The starting design was a 64-residue helical minibinder that lay against the loops and strands of a cupin type-2 domain-containing protein from Eubacteriales. All structures and binding effects described here were computed, not measured.

Target: MNGEHIDMAQMPWTQIKPGADRITIHGEKCSAVLNRIVFGFPDYYHKHTNEQISYIVSGSCDFTVGELTYHAGQGDFIVIPSDTVHNATVTDPAGCTMLDIFSPRREEFPAGNPGWNAGNGV

Starting binder: VPSEYEKYMDEDQLELARIAGYSPEEMARLVRQGRGMEVAERALRRNPNDPKLKEIKRVWLLGP

Folding the sequences together gives this model.
């Protein structure tokens, strides 16, 4: 795979469920995923084998990792080890946008970027 | 303790629980443990061609 420039202004948000939108960018070994979640979105505690680092782009949430809950705001990072149950409950009435980095790639997410396995239309 | 999480479940999670044979309280505990996918899979084994259940399972498959 060659390098790729992605103009985010041209990337459509994909609705995962009402109140949860996503843009997925796959690299060779990791994924960068934007999640935009409304205030009042239900809790969907889950886990996966991918290690995850979440960065709060805007808004705030109560981010639960295992048994601990952190109040996280814009500019904060949360590290989520492999196979660790987690959930983010939005606390800002305007919603919360998070950048989630996964390693290895979250292959179950369709790629938003055209250059990597072009899930759009393929 | 688990009951405090029930208020953050939606109708889809409650429907999965009902079909899979769990009470709302049991579902809240299973979800908090990260086992929502197991519940969805059990519900689908009981109703394998239900497109609504497949969509609800997708939410866990695609969890961030």
């Amino acid at each position: 795979m060659n390098g790729e420039h992605i103009d985010m202004a041209q990337m459509p948000w994909t609705q995962i469920k009402p109140g949860a939108d996503r843009i997925t960018i796959h690299g060779e070994k990791c994924s960068a995923v934007l999640n935009r979640i409304v205030f009042g979105f239900p809790d969907y505690y889950h886990k996966h084998t991918n290690e995850q680092i979440s960065y709060i782009v805007s808004g705030s949430c109560d981010f639960t990792v295992g048994e601990l809950t952190y109040h996280a705001g814009q500019g904060d990072f949360i590290v989520i080890p492999s196979d660790t149950v987690h959930n983010a409950t939005v606390t800002d009435p305007a919603g919360c946008t998070m950048l989630d980095i996964f390693s290895p790639r979250r292959e179950e997410f369709p790629a938003g970027n055209p250059g990597w396995n072009a899930g759009n239309g393929v | 303790v688990p009951s405090e999480y029930e208020k953050y479940m939606d109708e889809d999670q409650l429907e999965l629980a009902r079909i899979a044979g769990y009470s709302p309280e049991e579902m809240a505990r299973l979800v908090r443990q990260g086992r929502g996918m197991e519940v969805a899979e059990r519900a689908l084994r009981r109703n394998p061609n239900d497109p609504k259940l497949k969509e609800i399972k997708r939410v866990w498959l695609l969890g961030p």

Binder Tyr8, Asp10 and Gln13 met the target loop at Pro42 to Tyr44, while binder Val31 and Arg32 leaned on target Tyr45. The binder's C-terminal stretch, Arg58 to Pro64, ran past target Ile16, Tyr44 and Arg106 to reach His46, His48 and His86.

The first design made the binder substitution Ala20→Glu in helix 2, where alanine had no lasting contact with the target. Binding rose, per the model, and this became the parent sequence, the base for further substitutions. Glu20 also stayed clear, but the backbone of binder Trp60 gained a hydrogen bond to target His46, and binder Pro64 settled against target Asn35. The benefit was presumably indirect.

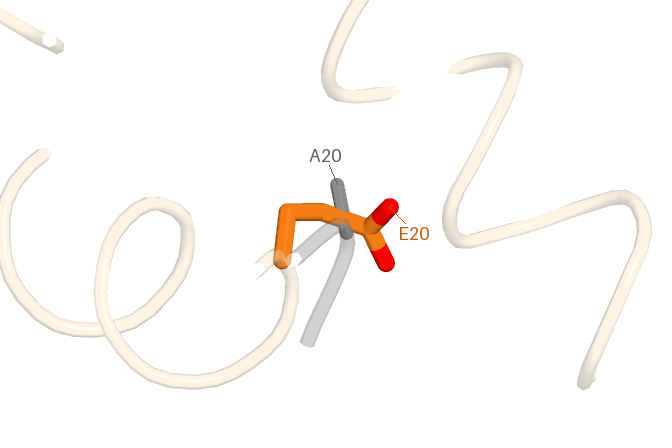
Ala20→Glu, with the old side chain gray and the new one orange; target residues, blue in close-ups, are too distant to appear here. In every panel, a dashed line is a polar contact in that particular model; some don't hold up in repeat predictions, and the text doesn't count them.

Gln13→Asn shortened a helix 2 residue that hydrogen-bonded to the backbone of target Asp43 and rested on Tyr44. With it introduced, predicted affinity fell sharply. The binder could not be placed reliably. Asparagine keeps the amide but is one carbon shorter, so reach probably mattered.

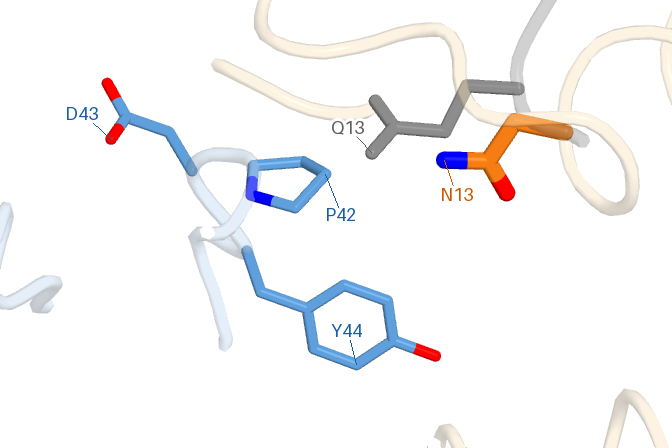
Gln13→Asn beside target Pro42, Asp43 and Tyr44.

The next design combined Val31→Ala, Arg58→His and Pro64→Ser. Val31 had rested on target Tyr45, Arg58 had bonded to the backbone of target Ile16, and Pro64 had lain against target Asn35. The modelled complex appeared much less stable than that of the parent sequence. Ala31 only grazed the target and His58 lost hold, although Ser64 made new hydrogen bonds, including to target Asn35 and Asp100. These apparently did not offset the losses, for which no single substitution could be blamed.

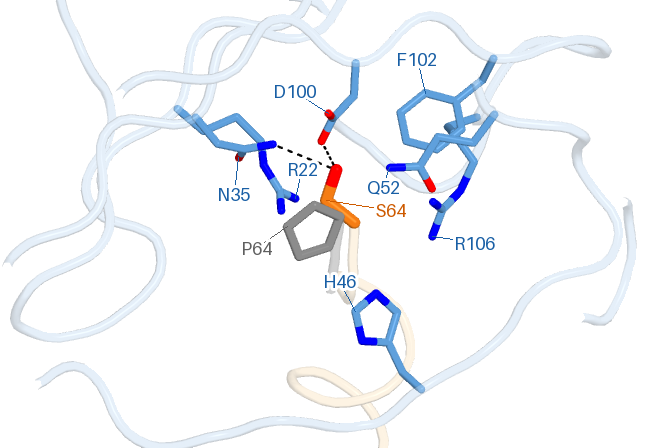
Pro64→Ser among target Asn35, His46, Gln52 and Asp100.

Trp60→Phe changed a helix 5 residue that lay on target Tyr44 and hydrogen-bonded to the backbone of Tyr45. According to the model, it likely diminished binding greatly. Phe60 kept only the backbone bond to target His46, and binder Tyr8 lost its contacts. Phenylalanine's smaller ring and lack of an indole NH could explain the result.

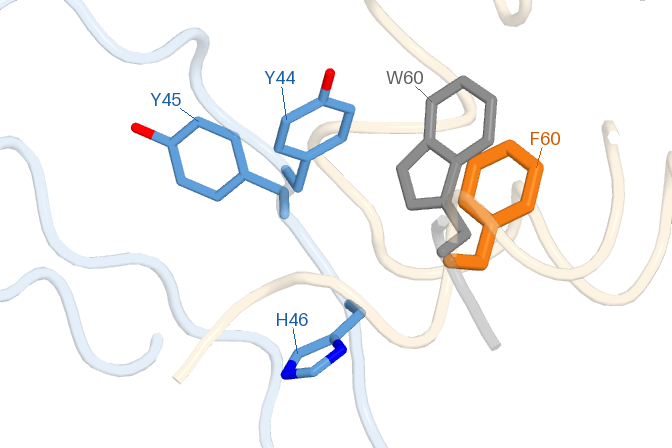
Trp60→Phe beside target Tyr44, Tyr45 and His46.

Arg32→Tyr replaced a helix 3 residue that leaned on target Tyr45, bonded to the Gly66 backbone and formed a salt bridge with Glu67. This binder was predicted to hold the target far more loosely. No dependable bound arrangement emerged, perhaps because a neutral ring cannot reproduce arginine's charge and flexible reach.

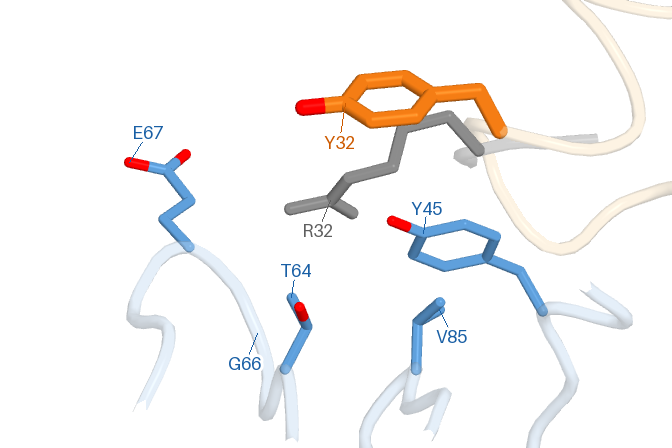
Arg32→Tyr near target Tyr45, Gly66 and Glu67.

Tyr8→Trp, Met9→Pro and Leu62→Ile came together. Tyr8 had shared a backbone hydrogen bond with target Asp43 and touched Thr89, Met9 had brushed target Pro42, and Leu62 had sat against target Glu108 and Phe109. Computed binding dropped steeply. Trp8 and Pro9 made no lasting contact, while Ile62 exchanged target Glu108 for Ile16. The bulky indole or proline's constrained backbone may have disturbed the end of helix 1.

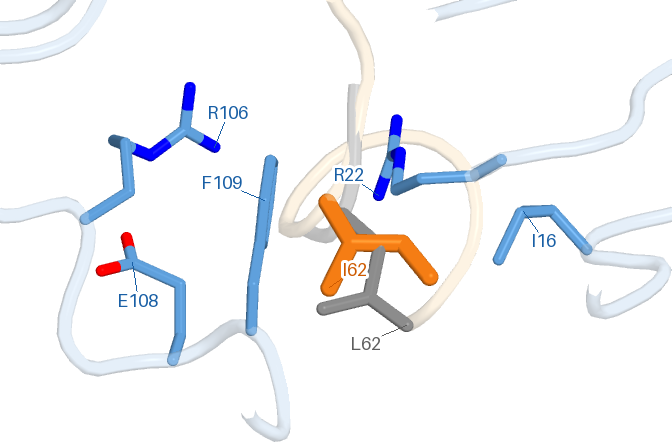
Leu62→Ile among target Ile16, Arg22, Glu108 and Phe109.

Another design carried Tyr8→Thr, Asp10→Ser and Arg58→Glu. Tyr8 and Arg58 had held target Asp43 and Ile16 respectively, while Asp10, in a loop, had paired with target Lys17 and hydrogen-bonded to Tyr44. With these introduced, expected affinity fell far below that of the parent sequence. The binder's placement was too uncertain to read contacts from, but losing a ring and a salt bridge while reversing a charge plausibly removed too much support.

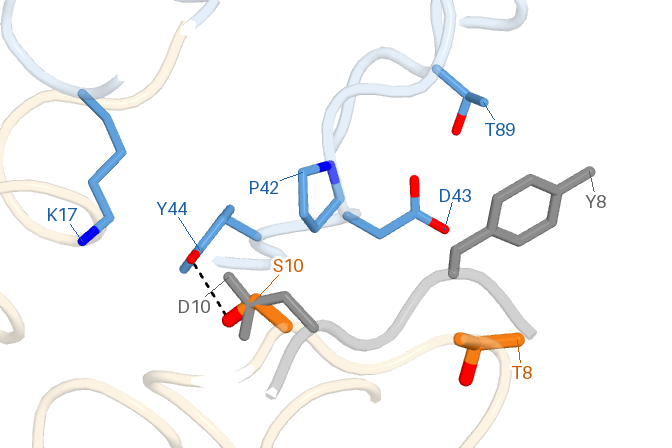
Asp10→Ser and Tyr8→Thr near target Lys17, Asp43, Tyr44 and Thr89.

Gly63→Met added a side chain in the C-terminal loop, where glycine had offered only a backbone hydrogen bond to target Arg106. The modelled complex appeared more stable, and this design became the parent sequence. Met63 kept that bond, nestled against target Phe41, Tyr44 and His46, and bonded to His46 through its backbone. Binder Leu61 and Leu62 also gained packing. The flexible, nonpolar side chain likely filled a ring-lined space that glycine had left empty.

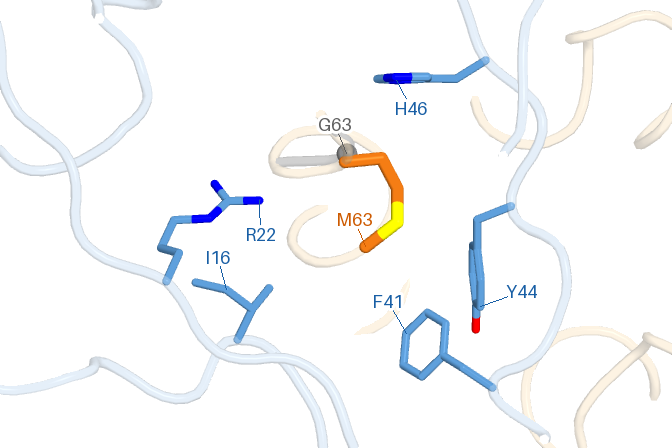
Gly63→Met among target Phe41, Tyr44 and His46.

Tyr8→Phe, Asp12→Lys and Arg58→Lys altered residues that had, respectively, rested on target Asp43 and Thr89, formed a salt bridge with Lys17, and bonded to the Ile16 backbone. The model indicated that the set likely diminished binding. Phe8 preserved tyrosine's contacts, but Lys12 lost the salt bridge and Lys58 disengaged. Those losses, with a positive charge now near target Lys17, were the likelier causes.

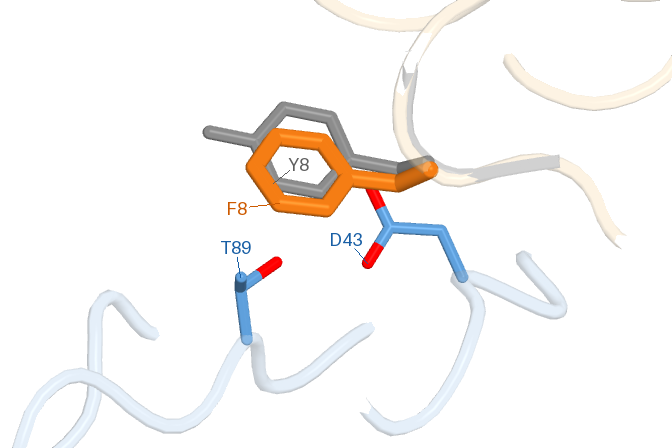
Tyr8→Phe beside target Asp43 and Thr89.

Gln13→Lys, Val31→Tyr and Gln33→Met were tried together. Gln13 had held target Asp43 and Tyr44, Val31 had touched target Tyr45, and Gln33 had skimmed target Val85. Predicted binding was much looser. Tyr31 hydrogen-bonded to the target backbone from Asp43 to Tyr45, but binder Lys13 and Tyr8 lost their grip, and Met33 stayed marginal. The new tyrosine may have competed for the loop that those positions had held.

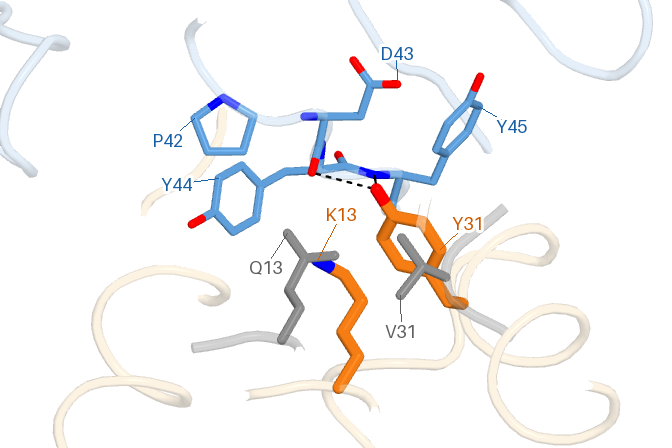
Val31→Tyr and Gln13→Lys along target Pro42, Asp43, Tyr44 and Tyr45.

Lys57→Ile changed a helix 5 residue with no persistent target contact. Binding held steady, per the model, and the parent sequence was kept. Ile57 also stayed off the target, which probably explains the tolerance, although binder Leu61 slipped from target Glu108.

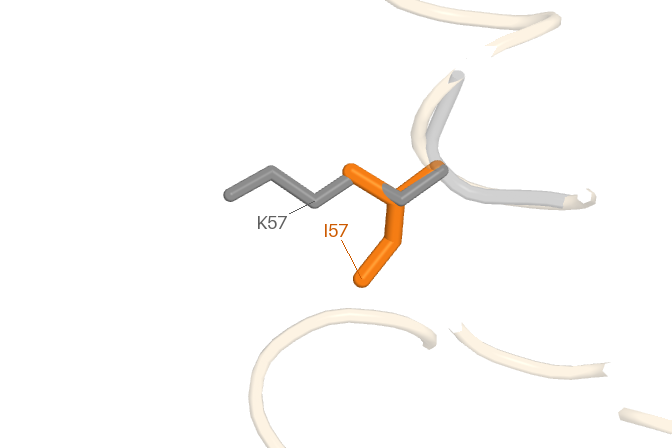
Lys57→Ile, with no target residue near enough to draw.

Tyr8→Met replaced the helix 1 ring that lay on target Asp43 and Thr89. With it introduced, computed affinity was about the same, and it was not carried forward. Met8 lost Thr89 but kept the packing and backbone bond with Asp43, suggesting that Asp43 was the more important partner.

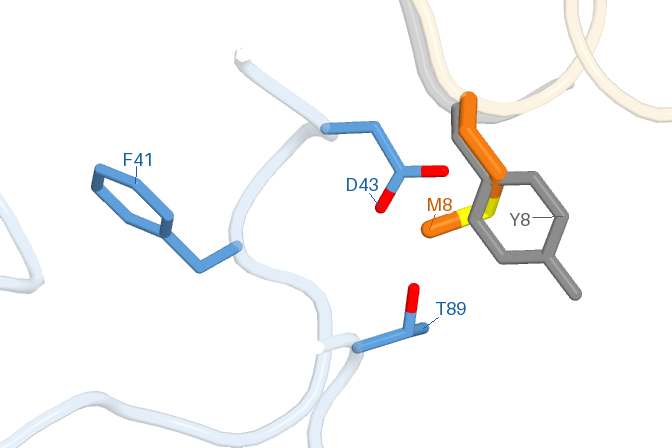
Tyr8→Met near target Phe41, Asp43 and Thr89.

Lys7→Arg altered a helix 1 residue outside the interface. The modelled complex appeared about as stable as that of the parent sequence, which was retained. Arg7 kept the positive charge and likewise found no partner on the target.

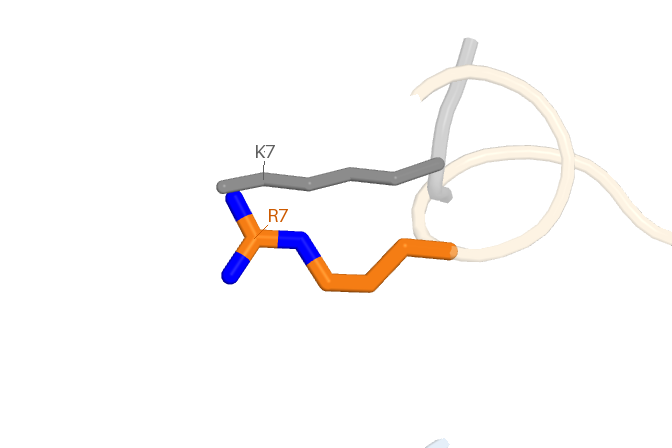
Lys7→Arg, with no target residue within drawing range.

Asp12→Glu, Met37→Glu and Lys52→Arg fell in helices 2, 4 and 5. Only Asp12 had engaged the target, through its salt bridge with Lys17. According to the model, the set likely enhanced binding, and all three entered the parent sequence. Glu12 kept the bridge, Glu37 and Arg52 stayed clear, and binder Ile56 came to rest on target Tyr44. The longer acid may have let the binder settle better, but its effect was not isolated.

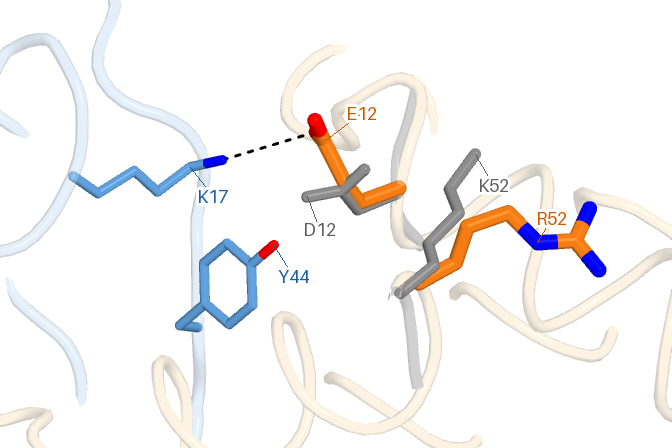
Asp12→Glu and Lys52→Arg, shown with target Lys17 and Tyr44.

Leu61→Glu changed a helix 5 residue that touched target Glu108 and bonded through its backbone to Arg106. This binder was predicted to bind much like the parent sequence and was not adopted. Glu61 kept only the backbone bond, so side-chain packing here seemed dispensable.

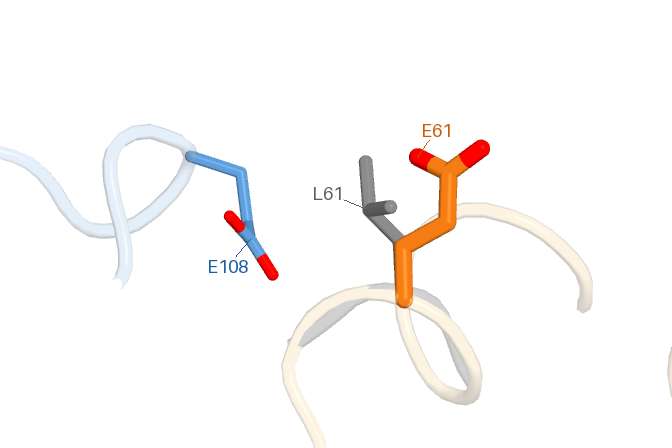
Leu61→Glu beside target Glu108.

Tyr8→Phe, Arg32→Ser and Leu61→Val were combined. Tyr8 had engaged target Asp43 and Thr89, Arg32 had held target Tyr45, Gly66 and Glu67, and Leu61 had met target Arg106 and Glu108. Binding dropped, per the model. Phe8 and Val61 preserved their contacts, whereas Ser32 only brushed the target, and binder Ile56 and Leu62 lost some packing. Removing arginine's salt bridge and hydrogen bond was the likeliest cost.

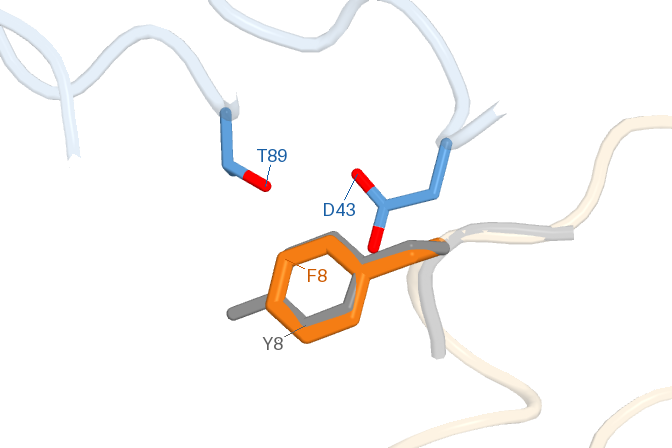
Tyr8→Phe with target Asp43 and Thr89.

Another design joined Tyr5→Val, Arg32→Asn and Leu62→Val. Tyr5 had grazed target Tyr45, Arg32 had spanned target Tyr45, Gly66 and Glu67, and Leu62 had lain among target Ile16, Glu108 and Phe109. With these introduced, predicted affinity fell. Val5 made no lasting contact, Asn32 kept only target Tyr45, and Val62 lost target Glu108. The shorter side chains apparently lacked reach, though their individual effects were unresolved.

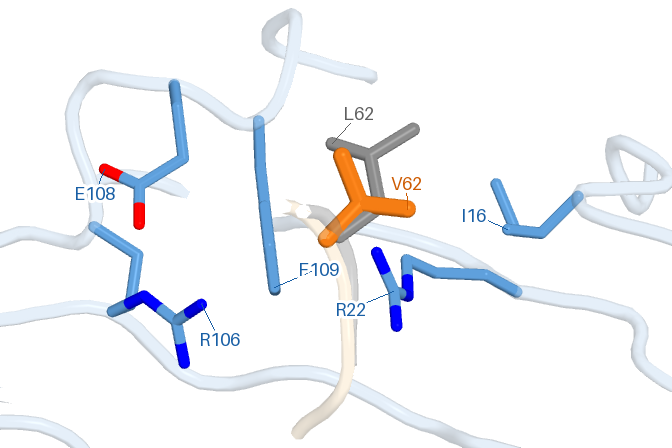
Leu62→Val among target Ile16, Arg22, Glu108 and Phe109.

Pro64→Gly replaced the binder's terminal residue, which sat against target Asn35 and bonded through its backbone to His46 and His86. The modelled complex appeared less stable than that of the parent sequence. Gly64 added backbone bonds to target His48 and Gln52 but lost Asn35, and binder Trp60 lost its bond to target Tyr45. Proline's packing and rigidity were probably worth more than the added hydrogen bonds.

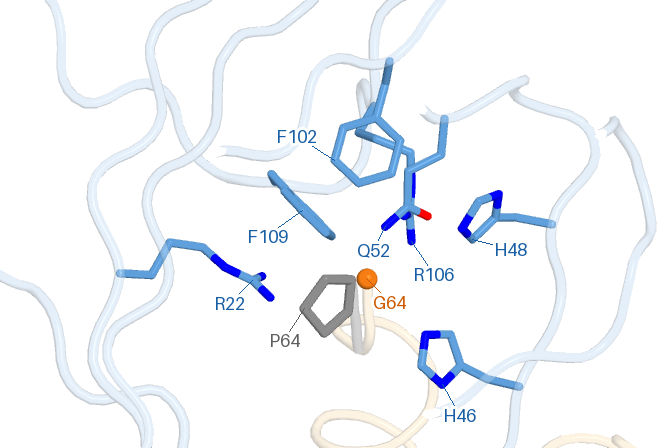
Pro64→Gly near target His46, His48 and Gln52.

The best design overall carried Ala20→Glu, Gly63→Met, Asp12→Glu, Met37→Glu and Lys52→Arg, and was predicted to bind far better than the starting design, with a confidently modelled interface.

Final binder: VPSEYEKYMDEEQLELARIEGYSPEEMARLVRQGRGEEVAERALRRNPNDPRLKEIKRVWLLMP

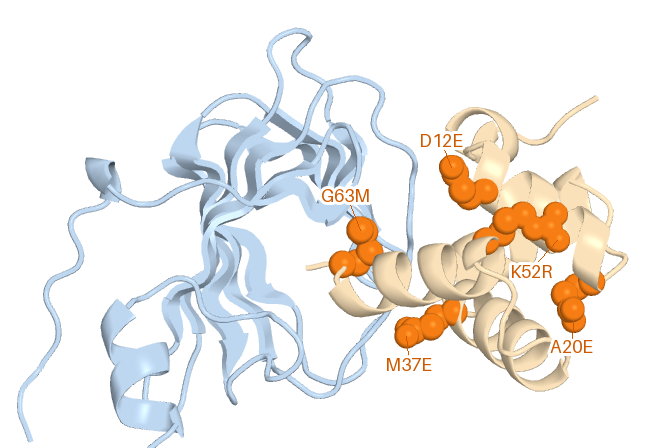
The whole final complex, with the target pale blue, the binder pale orange and side chains that differ from the start as orange spheres.

The predictions favored a binder that gripped the target's Phe41 to His46 loop, with tryptophan at binder position 60 for packing and hydrogen bonding, glutamine at 13 for reach, and methionine at 63 against the target's rings. They also favored acids at 10 and 12 facing target Lys17, arginine at 32 facing target Glu67, and proline at 64. Binder Val31, Arg58 and Leu62 seemed worth keeping, although they were changed only in combinations. Position 8 accepted tyrosine or methionine, both of which held target Asp43, and positions 7, 57 and 61 tolerated the single substitutions tried. The predictions argued against shortening the side chains at 13 and 60, removing salt bridges, or trading established contacts for extra hydrogen bonds.